The target is a TfoX N-terminal domain-containing protein from Actinomycetota.

Target sequence: MGYDVDLADRLRAQLSRSGEPFIERAMFGGLGFMLGGHMAVAASGAGGLLLRCAPDDTEARTEASGVERFEMRGRPMNGWLHVSREVVADDEALARWVAVGTSYAAGLPPKTGEA

Starting binder sequence: HHLSPEIRREYEEVRKEVERIKRLARRDRSKKGSKYVAKELIKTTKKFKKVAKKAGDKELVGAAKELISEAKKHADDPLVVDALIDFLLILLNQ

This is the structural model for those sequences.
């Protein structure tokens, strides 16, 4: 089982347009996109988009249709959202949710050892 | 109410270990450094798993097992190991 290659291609295209450097890494059966050493978004192995958000914003964002907390072995994880394939099939919706993840990751301290 | 003071203290000890591991990961980004950090992460995640088991938290036990498996698989990749450290911190902040 692998990740959704078409979604991964669309993520790569959107991140390339932003001009901010990113690196791809496969893990948990998905493909994560790393900004400044932080995973911002991923193409899920189960399909759909995984993205980071502020932990305190997680509950409110699940009010949107097709958006729920990411679950690891049945455990919902604050600070991570899963957006359904149906929602992110629309390019503008994908861009909006990607921006949530990338904006959150950009606000985190870099992992390069710089203060 | 769910957690005894002993269980809470044990989770806090794990959190302190994870924060130390996080600092180690930022200092040495080589494959050798990543393997060392991954070994420490696995050991600490096993401690987390034991605490979760004592607490009866089957979901956290399962999450810990997945995290250990990914850390073994990607031990020489510091970007993946860094992401796994962050996942454990998120699990601890539940």
């Amino acid at each position: 089982m692998g990740y959704d290659v078409d979604l991964a291609d669309r993520l790569r295209a959107q991140l390339s347009r932003s001009g901010e450097p990113f690196i791809e890494r496969a893990m948990f059966g998905g493909l994560g996109f790393m900004l400044g050493g932080h995973m911002a978004v991923a193409a899920s192995g189960a399909g759909g988009l995984l993205l980071r958000c502020a932990p305190d914003d997680t509950e409110a964002r699940t009010e949107a249709s097709g958006v729920e907390r990411f679950e690891m072995r049945g455990r919902p994880m604050n600070g991570w959202l899963h957006v359904s394939r149906e929602v992110v099939a629309d390019d503008e919706a994908l861009a909006r949710w990607v921006a949530v993840g990338t904006s959150y990751a950009a606000g985190l301290p870099p992992k390069t050892g710089e203060a | 109410h769910h957690l005894s003071p002993e269980i809470r203290r044990e989770y806090e000890e794990v959190r302190k270990e994870v924060e130390r591991i996080k600092r180690l990961a930022r200092r040495d980004r080589s494959k050798k450094g990543s393997k060392y950090v991954a070994k420490e992460l696995i050991k600490t995640t096993k401690k987390f798993k034991k605490v979760a088991k004592k607490a009866g938290d089957k979901e956290l036990v399962g999450a810990a097992k997945e995290l250990i498996s990914e850390a073994k698989k990607h031990a020489d990749d510091p970007l993946v190991v860094d992401a796994l450290i962050d996942f454990l911190l998120i699990l601890l902040n539940q």

All structures and binding effects here are computed predictions that experiments would need to confirm.

## Variant 1: R26K

Binder R26, in helix 1, has no lasting contact with the target. The predicted outcome for R26K, compared with the starting sequence, is a wash. Lysine makes no lasting contact either, which probably explains the tolerance. The starting design remains the parent sequence.

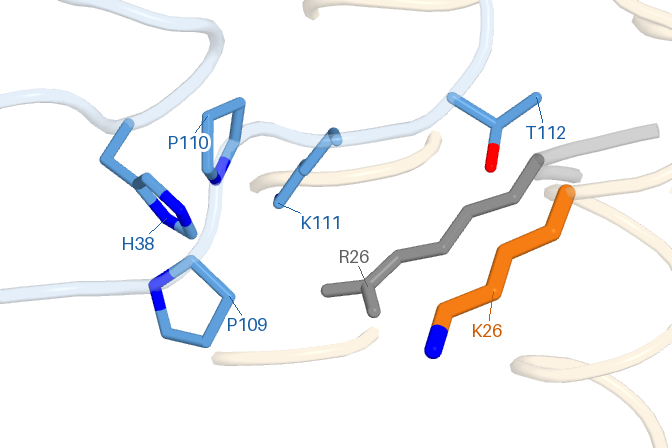
R26K near target H38, P109, P110, K111 and T112, with the old side chain gray, the new one orange and target residues blue. Here and below, any dashes link polar atoms that lie close in one sampled model; the text counts only contacts that most of the models share.

## Variant 2: D77S

Binder D77, in a loop, lies against target R25 and forms a salt bridge with it. Relative to the parent sequence, D77S makes the predicted interaction much weaker. The variant has no reliable placement on the target. Serine cannot supply aspartate's negative charge, so the missing salt bridge is the likely cause.

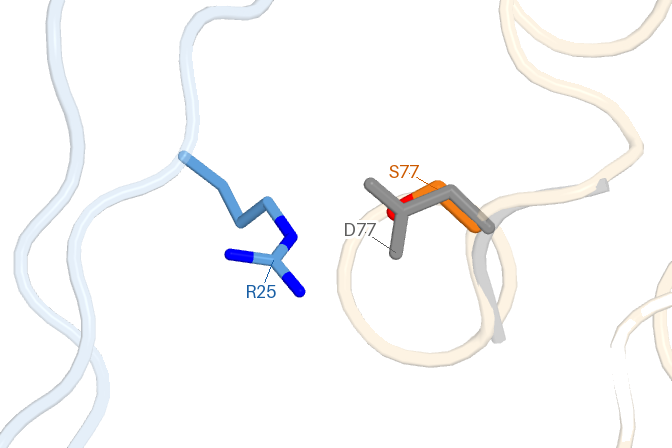
D77S laid onto the parent's pose, beside target R25.

## Variant 3: E70M

Binder E70, in helix 3, touches target M27 and F28 and hydrogen bonds to the F28 backbone. Under E70M, the interface is expected to weaken. The bound arrangement becomes uncertain. Methionine offers similar reach without a carboxylate, suggesting that hydrophobic contact cannot replace the backbone hydrogen bond.

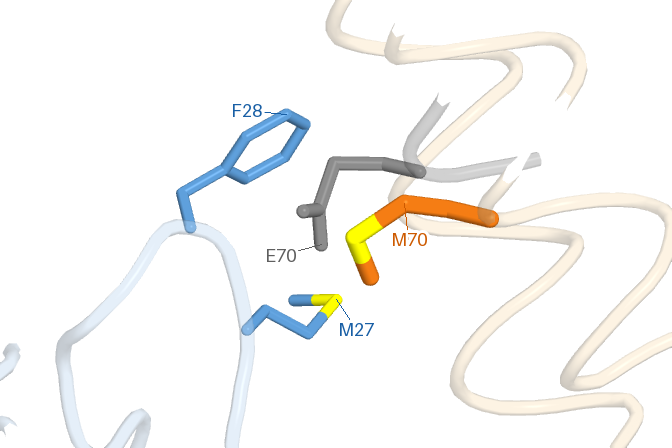
E70M beside target M27 and F28.

## Variant 4: L60M

Binder L60, in helix 3, rests against target R75. It would seem that L60M leaves predicted affinity where it was. Methionine keeps that contact, while packing shifts around target M72, M77 and W80. Either hydrophobic side chain appears able to cover the arginine's aliphatic stem.

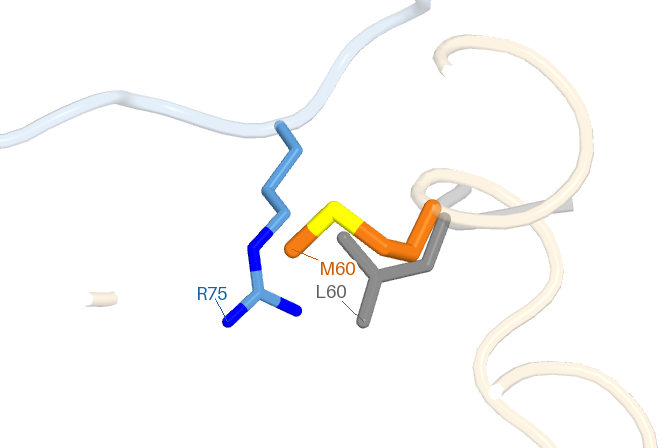
L60M beside target R75.

## Variant 5: L84T

Binder L84, in helix 4, packs against target F28. Following L84T, the target is predicted to be bound far better than by the parent sequence.

Threonine only grazes F28, but binder E66 and L67 now reach that ring, and L67 also meets target M72. Binder D77 and V80 lose their packing against target R25. The smaller side chain may let helix 3 settle against the target's hydrophobic loop residues. L84T is carried forward in the parent sequence.

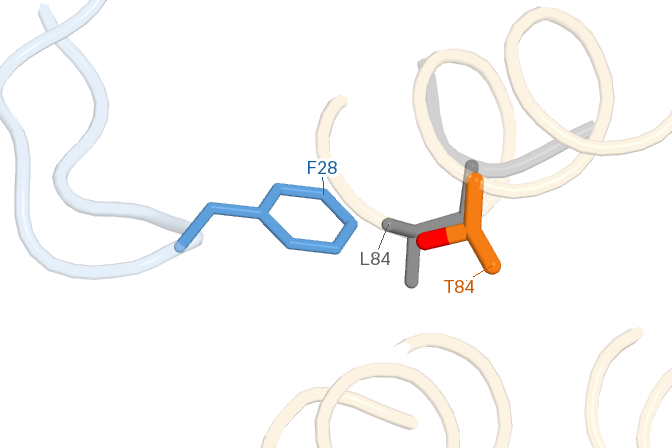
L84T beside target F28.

## Variant 6: L91F

Binder L91, in helix 4, contacts target R75 and M77. Against the new parent sequence, the computed outcome for L91F is a wash. Phenylalanine keeps both contacts and adds target M72, while binder F87 loses target F70. The gain and loss may cancel, and L91 stays.

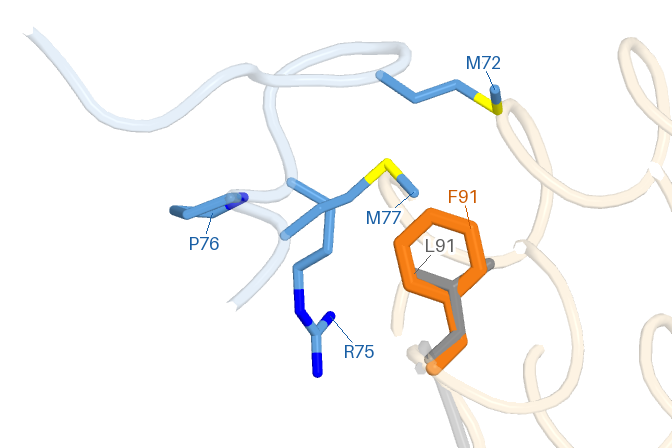
L91F beside target M72, R75, P76 and M77.

## Variant 7: F87R

Binder F87, in helix 4, sits among target F28, F70, M72, M77 and W80. Relative to the parent sequence, F87R makes the modelled interaction far weaker. No dependable binding arrangement emerges. This aromatic and methionine-rich pocket probably suits a ring and offers too little compensation for burying a charge.

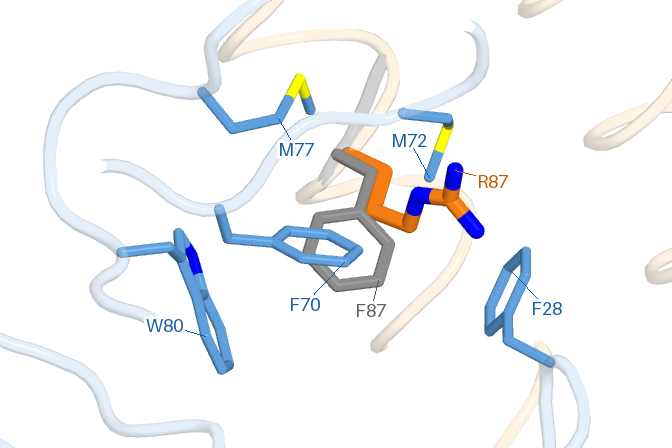
F87R laid onto the parent's pose, among target F28, F70, M72, M77 and W80.

## Variant 8: G62A

Binder G62, in helix 3, only brushes target R73. Under G62A, the predicted interface becomes neither stronger nor weaker. The added methyl rests on R73, but binder R29 loses contact with target T112, and binder D82 loses its salt bridge to target K111. The small addition seems to bring no net benefit, and G62 stays.

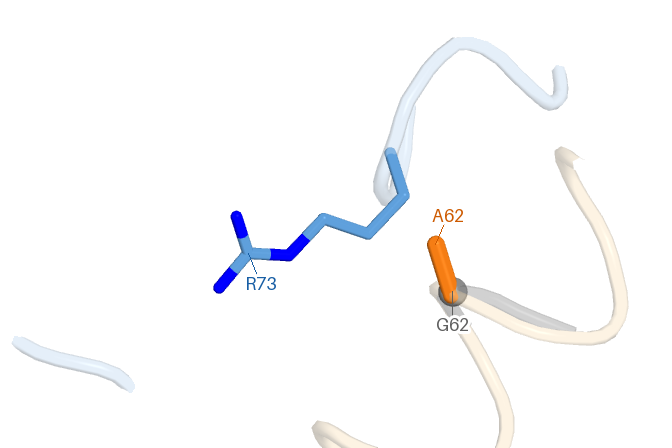
G62A beside target R73.

## Variant 9: E66P

Binder E66, in helix 3, lies against target F28 and R73. E66P appears to leave computed affinity about where it was.

Proline touches target M72 and R73. Elsewhere, binder E59 loses target G74, binder R29 loses target T112, and the salt bridge from binder D82 to target K111 disappears. Proline usually strains a helix, and these contacts do not explain why it is tolerated. E66 stays.

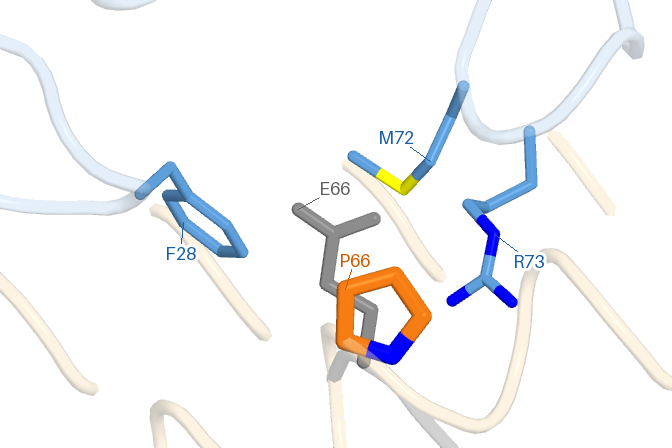
E66P beside target F28, M72 and R73.

## Variant 10: D86Y

Binder D86, in helix 4, forms a salt bridge with target K111. Following D86Y, binding is predicted to be worse than with the parent sequence.

Tyrosine hydrogen bonds to target R52 and lies against both R52 and W80. The salt bridge goes, as do the contacts of binder R29 with target T112 and binder F87 with target F70. The new contacts apparently do not repay those losses.

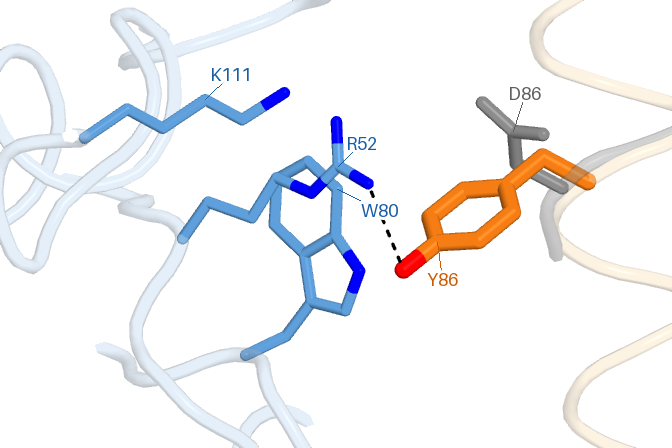
D86Y beside target R52, W80 and K111.

## Variant 11: A63V

Binder A63, in helix 3, touches target M72. The predicted result for A63V, compared with the parent sequence, is a wash. Valine also reaches target R73, while binder E66 replaces binder L67 against M72. The extra bulk seems mainly to redistribute packing, and A63 stays.

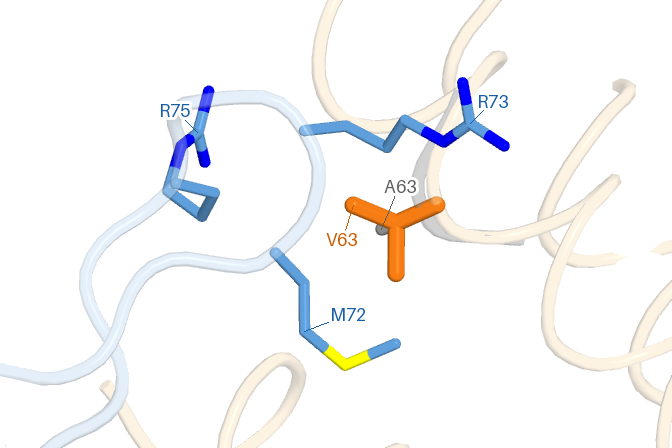
A63V beside target M72, R73 and R75.

## Variant 12: E70D

Binder E70 still contacts target M27 and F28 and bonds to the F28 backbone. Relative to the parent sequence, E70D weakens the predicted interaction.

Aspartate keeps the hydrogen bond and the F28 packing but loses M27. Binder H74 gains a hydrogen bond to the backbone of target A26, and binder D77 and V80 regain packing on target R25, while contacts with target T112 and F70 are lost. Together with E70M, this suggests that both glutamate's length and its carboxylate matter.

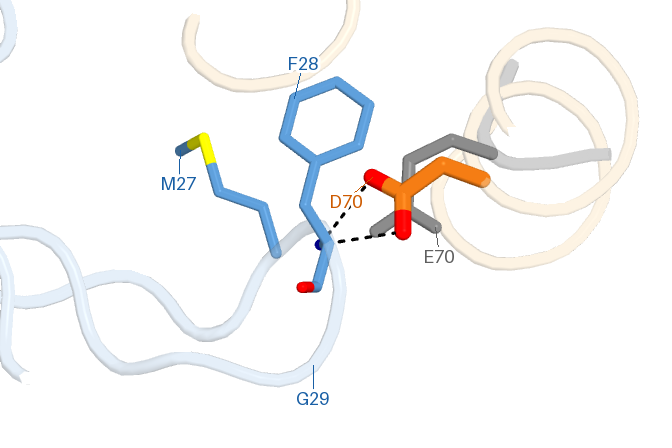
E70D beside target M27, F28 and G29.

## Variant 13: A83V

Binder A83, in helix 4, rests on target M27, a strand residue. Under A83V, the interface is expected to become stronger.

Valine keeps M27 and reaches target M39. Binder A63, V80 and T84 also gain packing against target R73, R25 and F28, respectively. The branched side chain probably fills hydrophobic space that alanine leaves open. A83V joins L84T in the parent sequence.

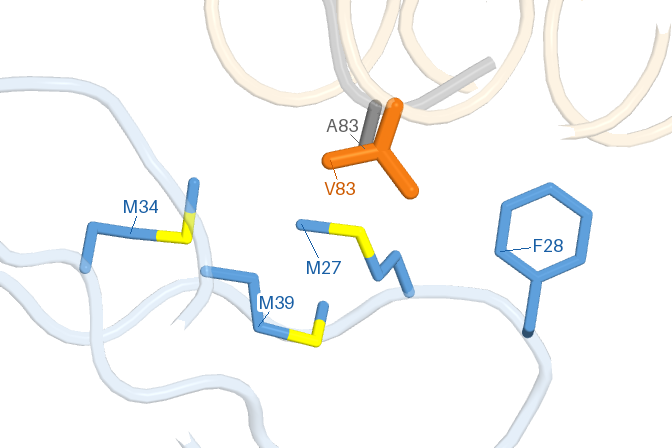
A83V beside target M27, F28, M34 and M39.

## Variant 14: D86W

In the new parent sequence, binder D86 still pairs with target K111. It would seem that D86W leaves predicted affinity much lower.

Tryptophan lies against target R52 and W80, with neither the salt bridge nor tyrosine's hydrogen bond. Binder F87 loses target F70, and binder Q94 loses its hydrogen bond to the backbone of target N78. Both aromatic edits suggest that a small acid suits this site better than a bulky ring.

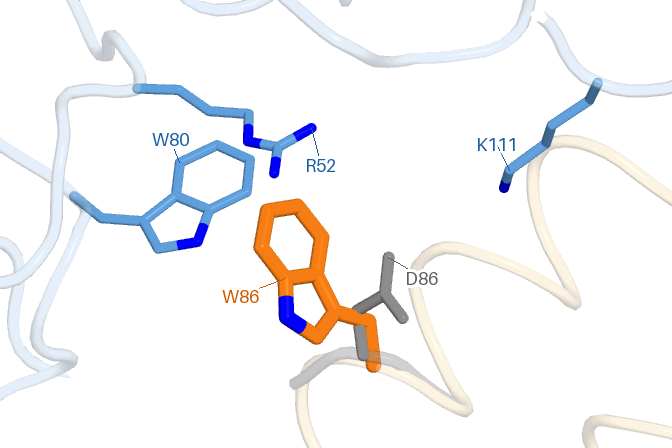
D86W beside target R52, W80 and K111.

## Variant 15: I90T

Binder I90, in helix 4, touches target M77. Following I90T, the target is predicted to be bound about as well as by the parent sequence. Threonine keeps M77 and hydrogen bonds to target W80, while binder D86 gains a salt bridge to target R52. The cost of removing water from these polar groups may offset the new bonds. I90 stays.

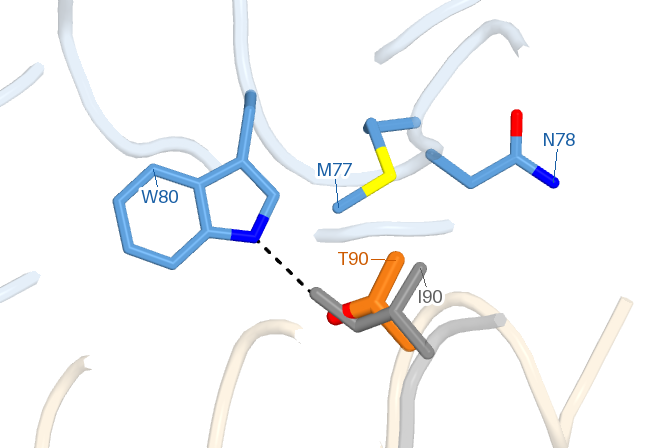
I90T beside target M77, N78 and W80.

## Variant 16: I90N

This edit replaces the same binder isoleucine, which rests on target M77. Compared with the parent sequence, the computed outcome for I90N is a wash. Asparagine keeps M77 and bonds to the backbone of target N78, but binder Q94 loses its own bond there and binder L91 loses M77. This looks like an even exchange, and the edit is not carried forward.

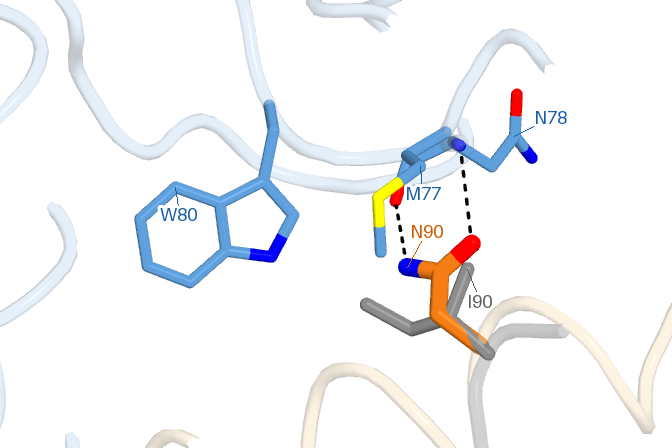
I90N beside target M77, N78 and W80.

## The final design and what the target favors

The best-ranked design carries A83V and L84T and is predicted to bind far better than the start, with a confidently modelled interface.

Final binder sequence: HHLSPEIRREYEEVRKEVERIKRLARRDRSKKGSKYVAKELIKTTKKFKKVAKKAGDKELVGAAKELISEAKKHADDPLVVDVTIDFLLILLNQ

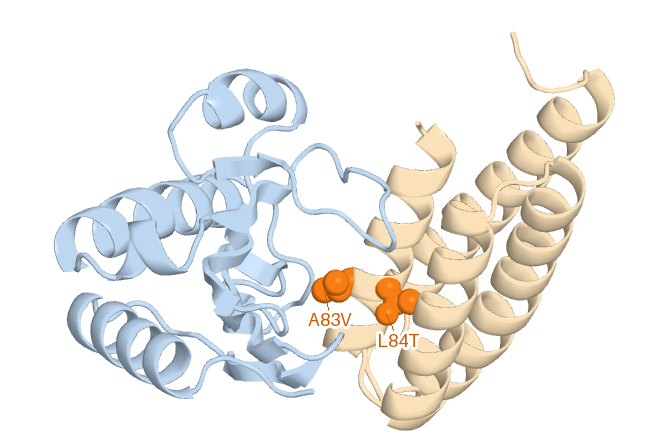
The final complex, with the target pale blue, the binder pale orange and the A83V and L84T side chains as orange spheres.

The predictions favor a hydrophobic center on binder helix 4, with side chains sized to fit. Aromatic F87 occupies the pocket of target F28, F70, M72, M77 and W80. At binder position 83, valine is preferred to alanine and spans target M27 and M39. At position 84, threonine is preferred to leucine, apparently leaving room for binder L67 to meet target F28.

Around that center, the predictions favor acidic binder residues: D77 for target R25, D86 for target K111, and the full length of E70 for target M27 and the F28 backbone. Binder positions 26, 60, 62, 63, 66, 90 and 91 tolerate the edits tried without predicted benefit, even when contacts are added. On this computed evidence, the edits to avoid are a positive charge at 87, a bulky aromatic at 86, loss of the acid at 70 or 77, and a shorter side chain at 70.